# A minibinder against an ATP synthase subunit, side chain by side chain

A phenylalanine lay on a strand of the target, with the binder's first helix settled against its ring. That target was the ATP synthase F1 complex delta/epsilon subunit N-terminal domain-containing protein from Desulfuromonadales, and its partner was a 65-residue minibinder.

Target sequence: MKLRIFLPTRILLETEVVSVTATALNGSFGLRPNHIDFVTVLAPGLLSYLPAENDEEKFVAVDRGVLIKQGQEVRVSVRNAVSDAPLTELVEMVEERFAELDEQERQVKTAVARLEADFLRRFMQV

Starting binder: MTEEQEKEFIRRFFQLSALLIMYTDLKIENPLDPLIVEISEEMIKEVKRMLQELNAEERALRAAQ

Binder residues Phe9, Ile10, Phe13 and Phe14 gathered around that ring, the target's Phe6, while the second helix reached target Ile68, Gln70 and Arg75. Every structure and outcome here came from computation, with nothing measured at the bench. Each design made one replacement in the parent sequence, meaning the best so far, and was compared with it.

## Along the binder's two helices

Tyr23Gly was predicted to weaken the complex greatly. The first-helix tyrosine had no consistent target contact, yet with glycine the binder could not be placed reliably. Glycine may have destabilized the helix or removed internal packing.

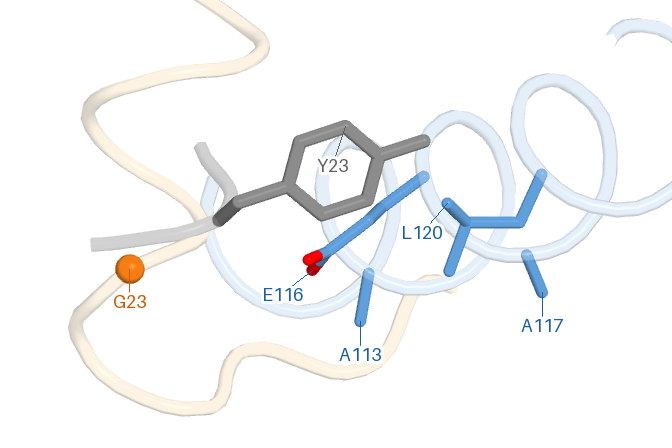
Tyr23Gly near target Ala113, Glu116, Ala117 and Leu120, with the old side chain gray, the new one orange and target residues blue. Here and below, any dashes link polar atoms that lie close in one sampled model; a bond that most other predictions lack is treated as absent in the text.

The computed verdict on Glu58Leu was a loss. This second-helix glutamate had formed a salt bridge with target Arg4, despite lying near the acidic Glu73. Leucine left the binding geometry uncertain, suggesting that the attraction had outweighed the repulsion.

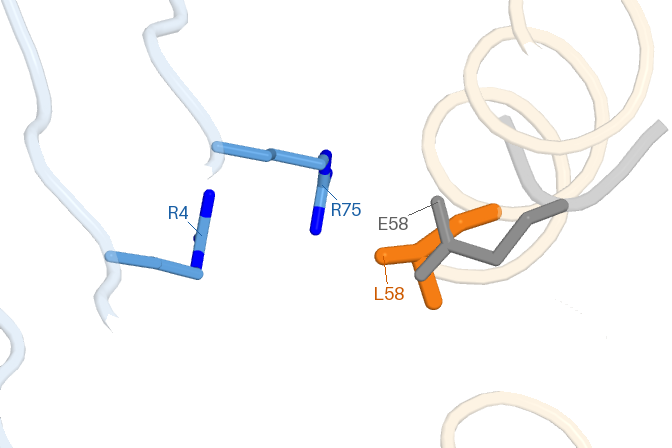
Glu58Leu beside target Arg4 and Arg75.

Modelling Leu26Ile suggested far better binding. Leucine had made no lasting contact from the first helix, whereas isoleucine rested against target Ala113. Elsewhere, binder Phe13 reached target Val76, binder Leu35 met target Arg121, and binder Lys48 hydrogen-bonded to the backbone of target Val39. Branching closer to the backbone may have seated the whole binder better. This design became the parent sequence.

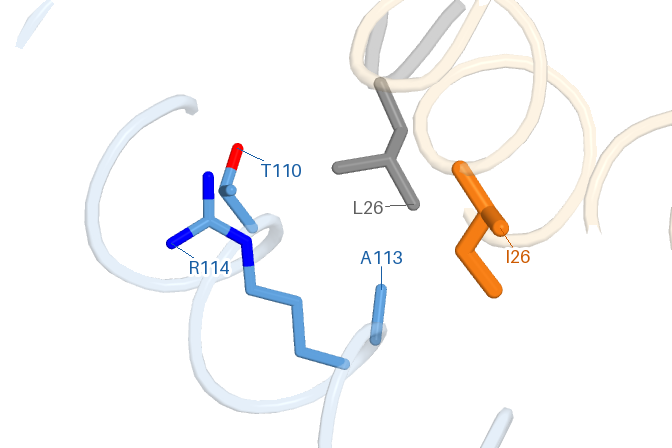
Leu26Ile beside target Thr110, Ala113 and Arg114.

With Arg62Asp, the expected result was a large loss of binding. The second-helix arginine had sat near the like charges of target Lys2 and Arg4, but aspartate found no stable partner. The binder shifted, and its Ile26 and Leu35 lost their packing on target Ala113 and Arg121. Those distant losses may explain why a chemically plausible charge reversal fared poorly.

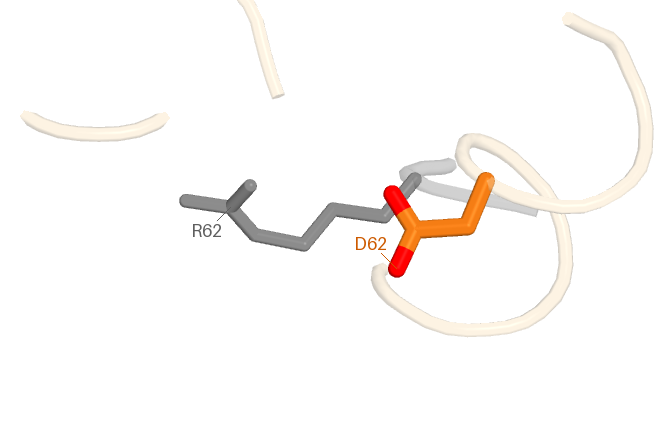
Arg62Asp, with the old binder laid onto the new pose.

Met43Arg was predicted to strengthen the complex. On the second helix, methionine had grazed target Leu120, while arginine brushed Glu116, and binder Ile39 lost contact with target Arg121. A positive charge near glutamate plausibly helped, though so light a contact was thin evidence. The replacement was carried forward.

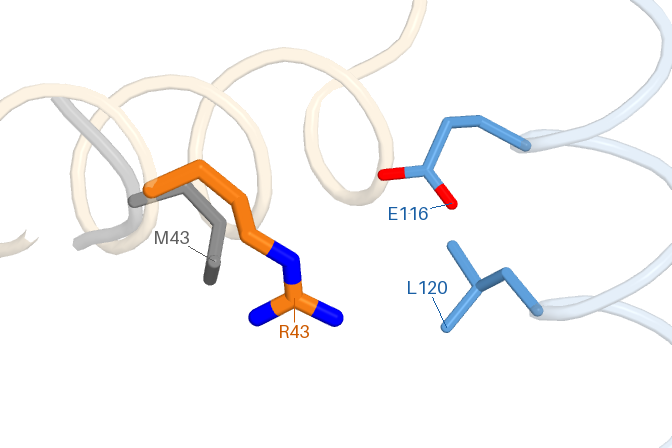
Met43Arg beside target Glu116 and Leu120.

## Across the target's strands and helical flank

The prediction for Asn55Val was a gain. The second-helix asparagine had lain against target Ile68 and Arg75, hydrogen-bonding to the latter. Valine gave up that bonding but kept the packing and extended it to Gln70. Binder Arg59 also bonded to target Gln70 and left the vicinity of Arg75, while binder Ile26 reached target Lys109. A compact nonpolar group seemed to suit this patch, and Val55 joined the parent sequence.

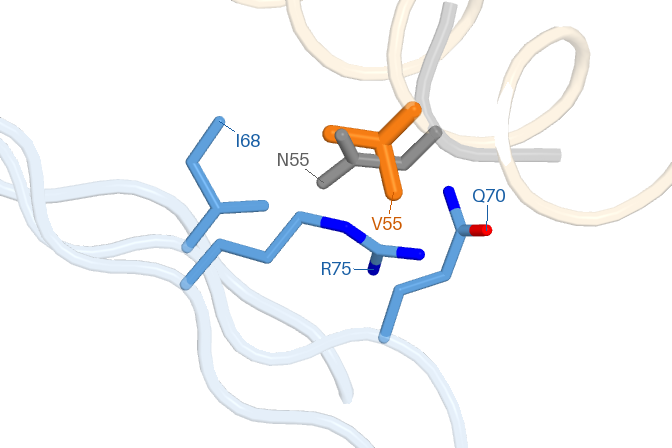
Asn55Val among target Ile68, Gln70 and Arg75.

Modelling Asp25Leu suggested essentially unchanged binding. The first-helix aspartate's salt bridges with target Arg64 and Lys109 gave way to leucine packing against Arg64 and Arg106. Arginine has a hydrocarbon stem as well as a charged tip, so one kind of contact may have compensated for the other.

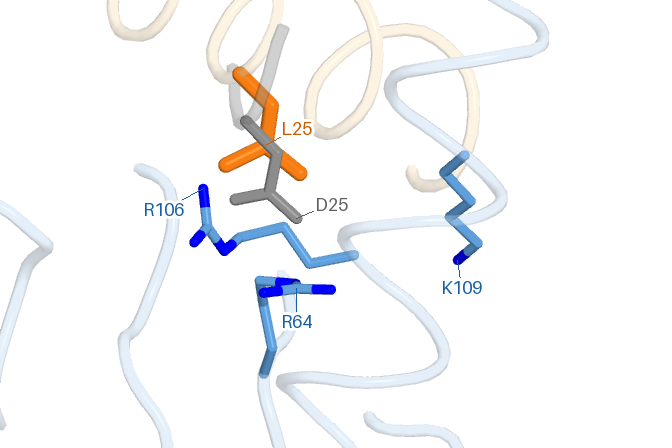
Asp25Leu beside target Arg64, Arg106 and Lys109.

A binder carrying Phe14His was expected to bind about as well as the parent sequence. Histidine kept the phenylalanine's packing on target Phe6, Leu7, Pro8 and Ser77, lost it on Val78, and hydrogen-bonded to the backbones of Phe6 and Val78. The polar ring appeared to be an even trade.

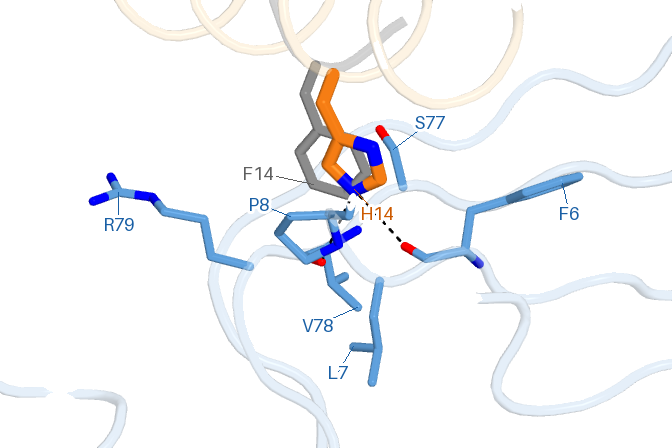
Phe14His among target Phe6, Leu7, Pro8, Ser77 and Val78.

Ile10Met was predicted to leave the complex about as strong. Isoleucine had touched target Phe6 and Pro8; methionine touched Phe6 and Arg10. Keeping a nonpolar group against the ring may have been enough.

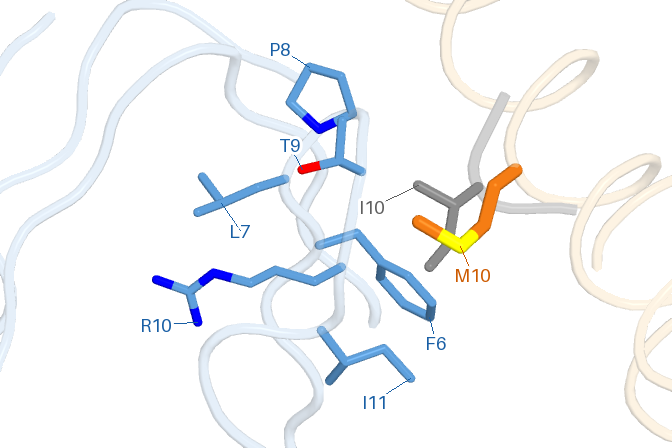
Ile10Met beside target Phe6, Pro8 and Arg10.

The computed verdict on Glu29Ala was no real change. Glutamate, late in the first helix, had only skimmed target Arg106 and Thr110, and alanine made no regular contact. The hydrogen bond from binder Arg59 to target Gln70 also disappeared without evident cost.

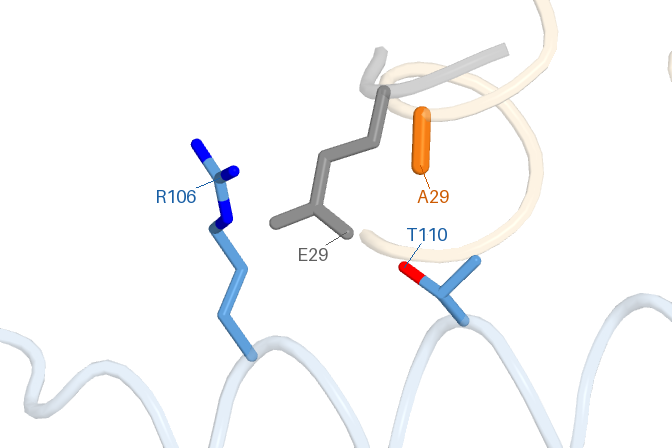
Glu29Ala near target Arg106 and Thr110.

## The face of the second helix

Modelling Val55Tyr suggested far poorer binding. Tyrosine retained valine's packing on target Ile68, Gln70 and Arg75, reached Glu73, and hydrogen-bonded to both Glu73 and the Gln70 backbone. Binder Gln52, however, lost its backbone hydrogen bond to Gln70. The contacts alone did not explain so large a drop; the ring may have been too bulky.

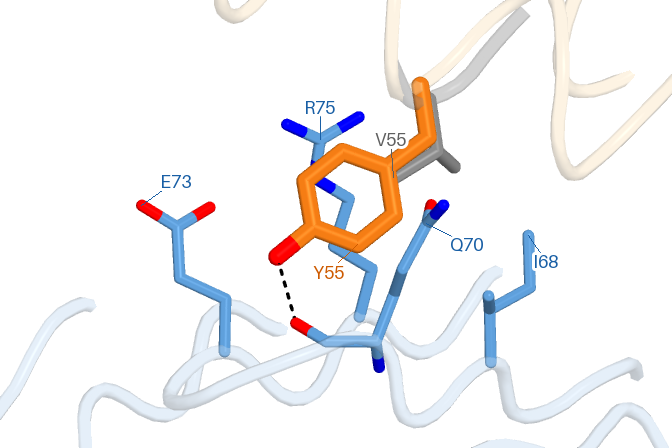
Val55Tyr among target Ile68, Gln70, Glu73 and Arg75.

With Ile39Met, the expected result was similar binding. Isoleucine had leaned on target Ala117 and Leu120, and methionine leaned on Glu116 and Leu120. This helical surface apparently accepted either shape.

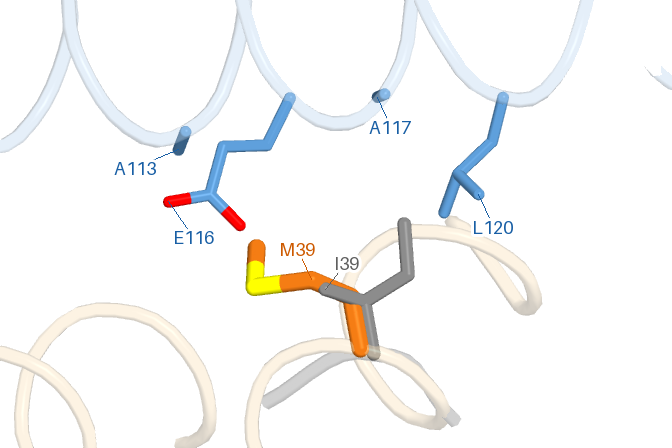
Ile39Met beside target Glu116, Ala117 and Leu120.

Gln52Thr was predicted to make little difference to the complex. Threonine lost glutamine's packing against target Val39 but preserved the hydrogen bond to Gln70, which came from the binder's backbone.

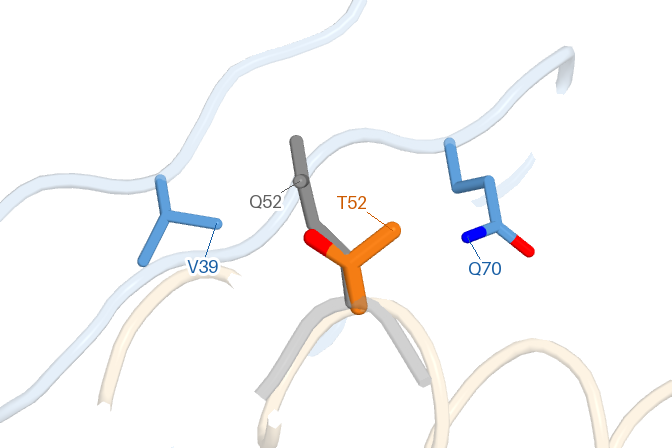
Gln52Thr near target Val39 and Gln70.

The prediction for Val55Leu was a large loss. Leucine still met target Ile68 and Arg75 but lacked valine's contact with Gln70. Together with asparagine and tyrosine, this suggested that the position favored a side chain both nonpolar and small. Valine stayed.

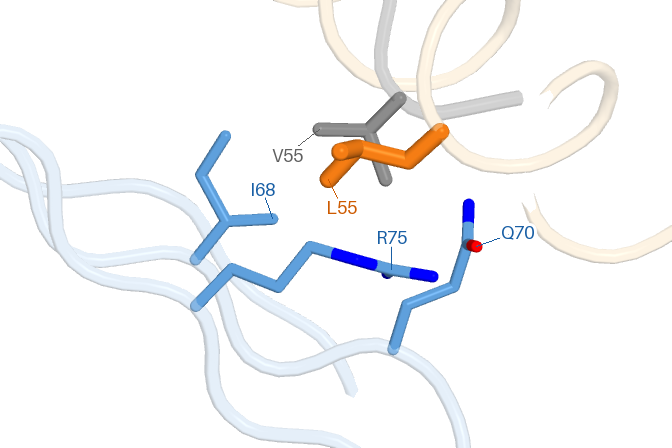
Val55Leu among target Ile68, Gln70 and Arg75.

## The aromatic cluster and the surrounding rim

Modelling Phe9Asn suggested poorer binding. Phenylalanine had pressed against target Phe6, whereas asparagine merely brushed Arg75. Binder Phe13 also lost its packing on target Phe6, Val76 and Ser77, so Phe9 probably helped position the ring one helical turn along.

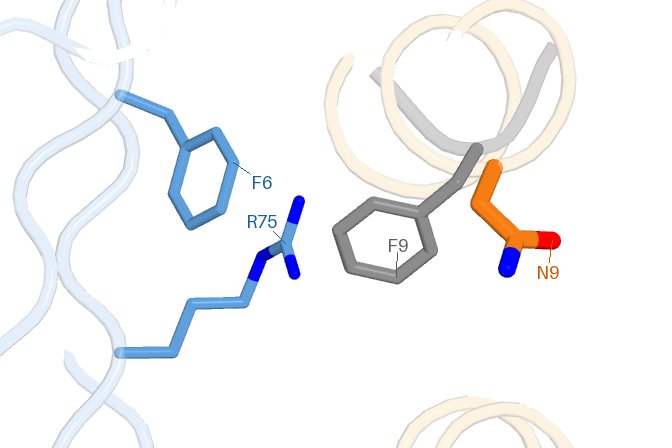
Phe9Asn near target Phe6 and Arg75.

A binder carrying Gln5Glu was expected to bind much as before. Neither side chain engaged the target consistently from this early first-helix position, which probably left the added charge with little to act on.

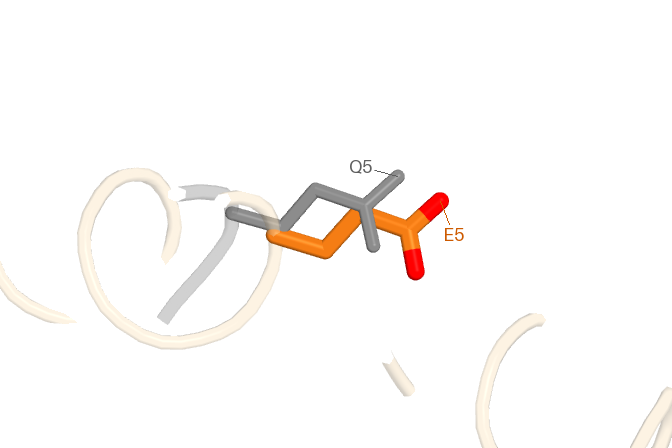
Gln5Glu, with no target residue close enough to be drawn.

Gln52Asn was predicted to leave binding about the same. Like threonine, asparagine kept the backbone hydrogen bond to target Gln70 and let go of Val39. The salt bridge from binder loop residue Asp33 to target Arg121 vanished too, with no apparent penalty.

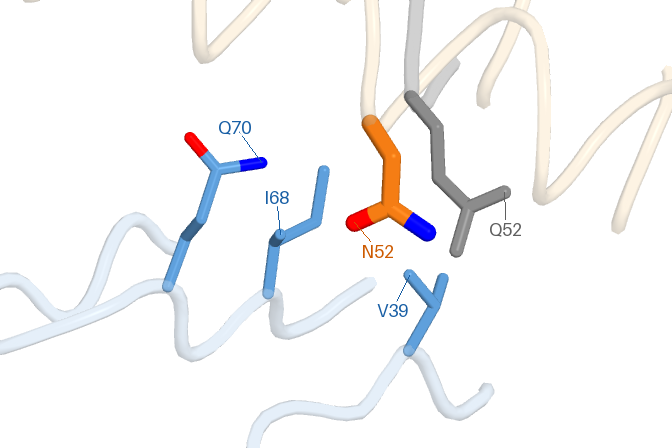
Gln52Asn near target Val39, Ile68 and Gln70.

The computed verdict on Glu6Met was no appreciable change. On the first helix, methionine packed against target Ile11, which glutamate had only grazed, while binder Asp33 again lost its bridge to target Arg121. These changes either offset each other or mattered little.

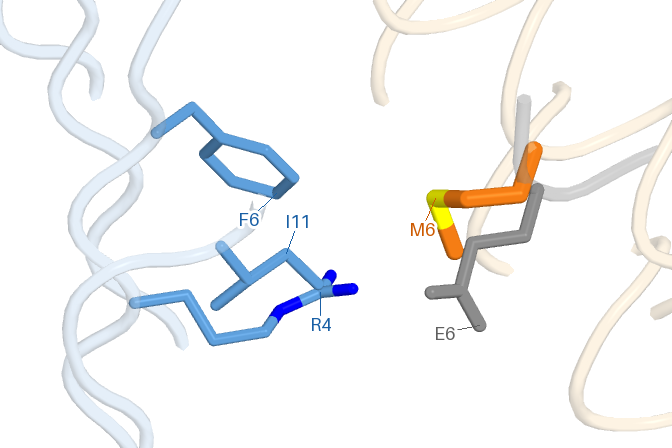
Glu6Met beside target Arg4, Phe6 and Ile11.

Modelling Ile39Lys suggested roughly unchanged binding. Isoleucine's packing on target Ala117 and Leu120 became glancing contact with Glu116 and Leu120, and no salt bridge formed. As with methionine, the position appeared tolerant.

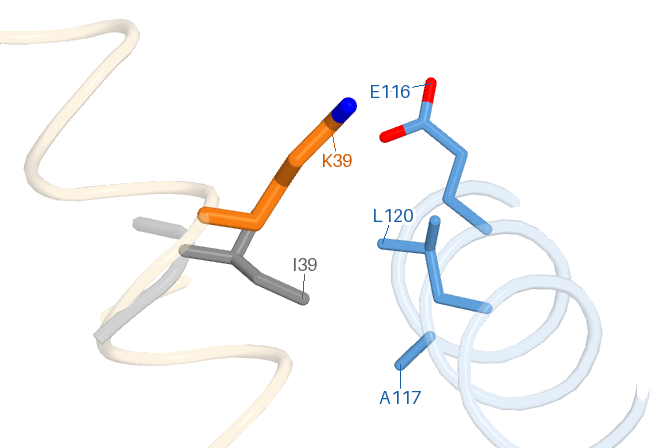
Ile39Lys beside target Glu116, Ala117 and Leu120.

## The whole interface

The best design overall was Leu26Ile + Met43Arg + Asn55Val. It was predicted to bind far better than the start, with a confidently modelled interface.

Final binder: MTEEQEKEFIRRFFQLSALLIMYTDIKIENPLDPLIVEISEERIKEVKRMLQELVAEERALRAAQ

In this complex, target Glu116 formed a salt bridge with binder Arg43 and a hydrogen bond with binder Tyr23, consistent with a useful role for both.

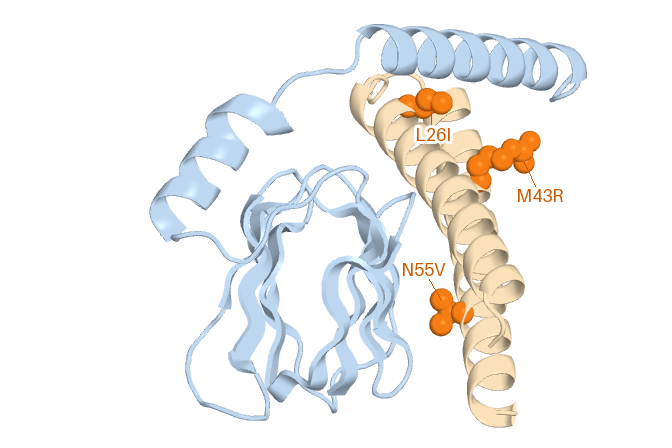
The final complex, with the target pale blue, the binder pale orange and the side chains of Leu26Ile + Met43Arg + Asn55Val as orange spheres.

The predictions favored a binder that covered both the target's strands and its helical flank. Around target Phe6, that meant aromatic Phe9 and Phe13, a nonpolar residue at binder position 10, and phenylalanine or histidine at 14. Binder Ser17 hydrogen-bonded to target Ser77, and binder Leu20 and Ile21 covered target Val41 and Val66, although these positions, like Phe13, were never varied.

Toward the target's helical flank, the models preferred isoleucine at binder position 26 and arginine at 43, with Tyr23 retained. Against the strands, they preferred compact valine at 55 and glutamate at 58, opposite target Arg4. Binder positions 5, 6, 25, 29, 39 and 52 tolerated the replacements tried without gaining from them. The predictions argued against glycine at 23, asparagine at 9, larger side chains at 55, leucine in place of the acid at 58, and charge reversal at 62.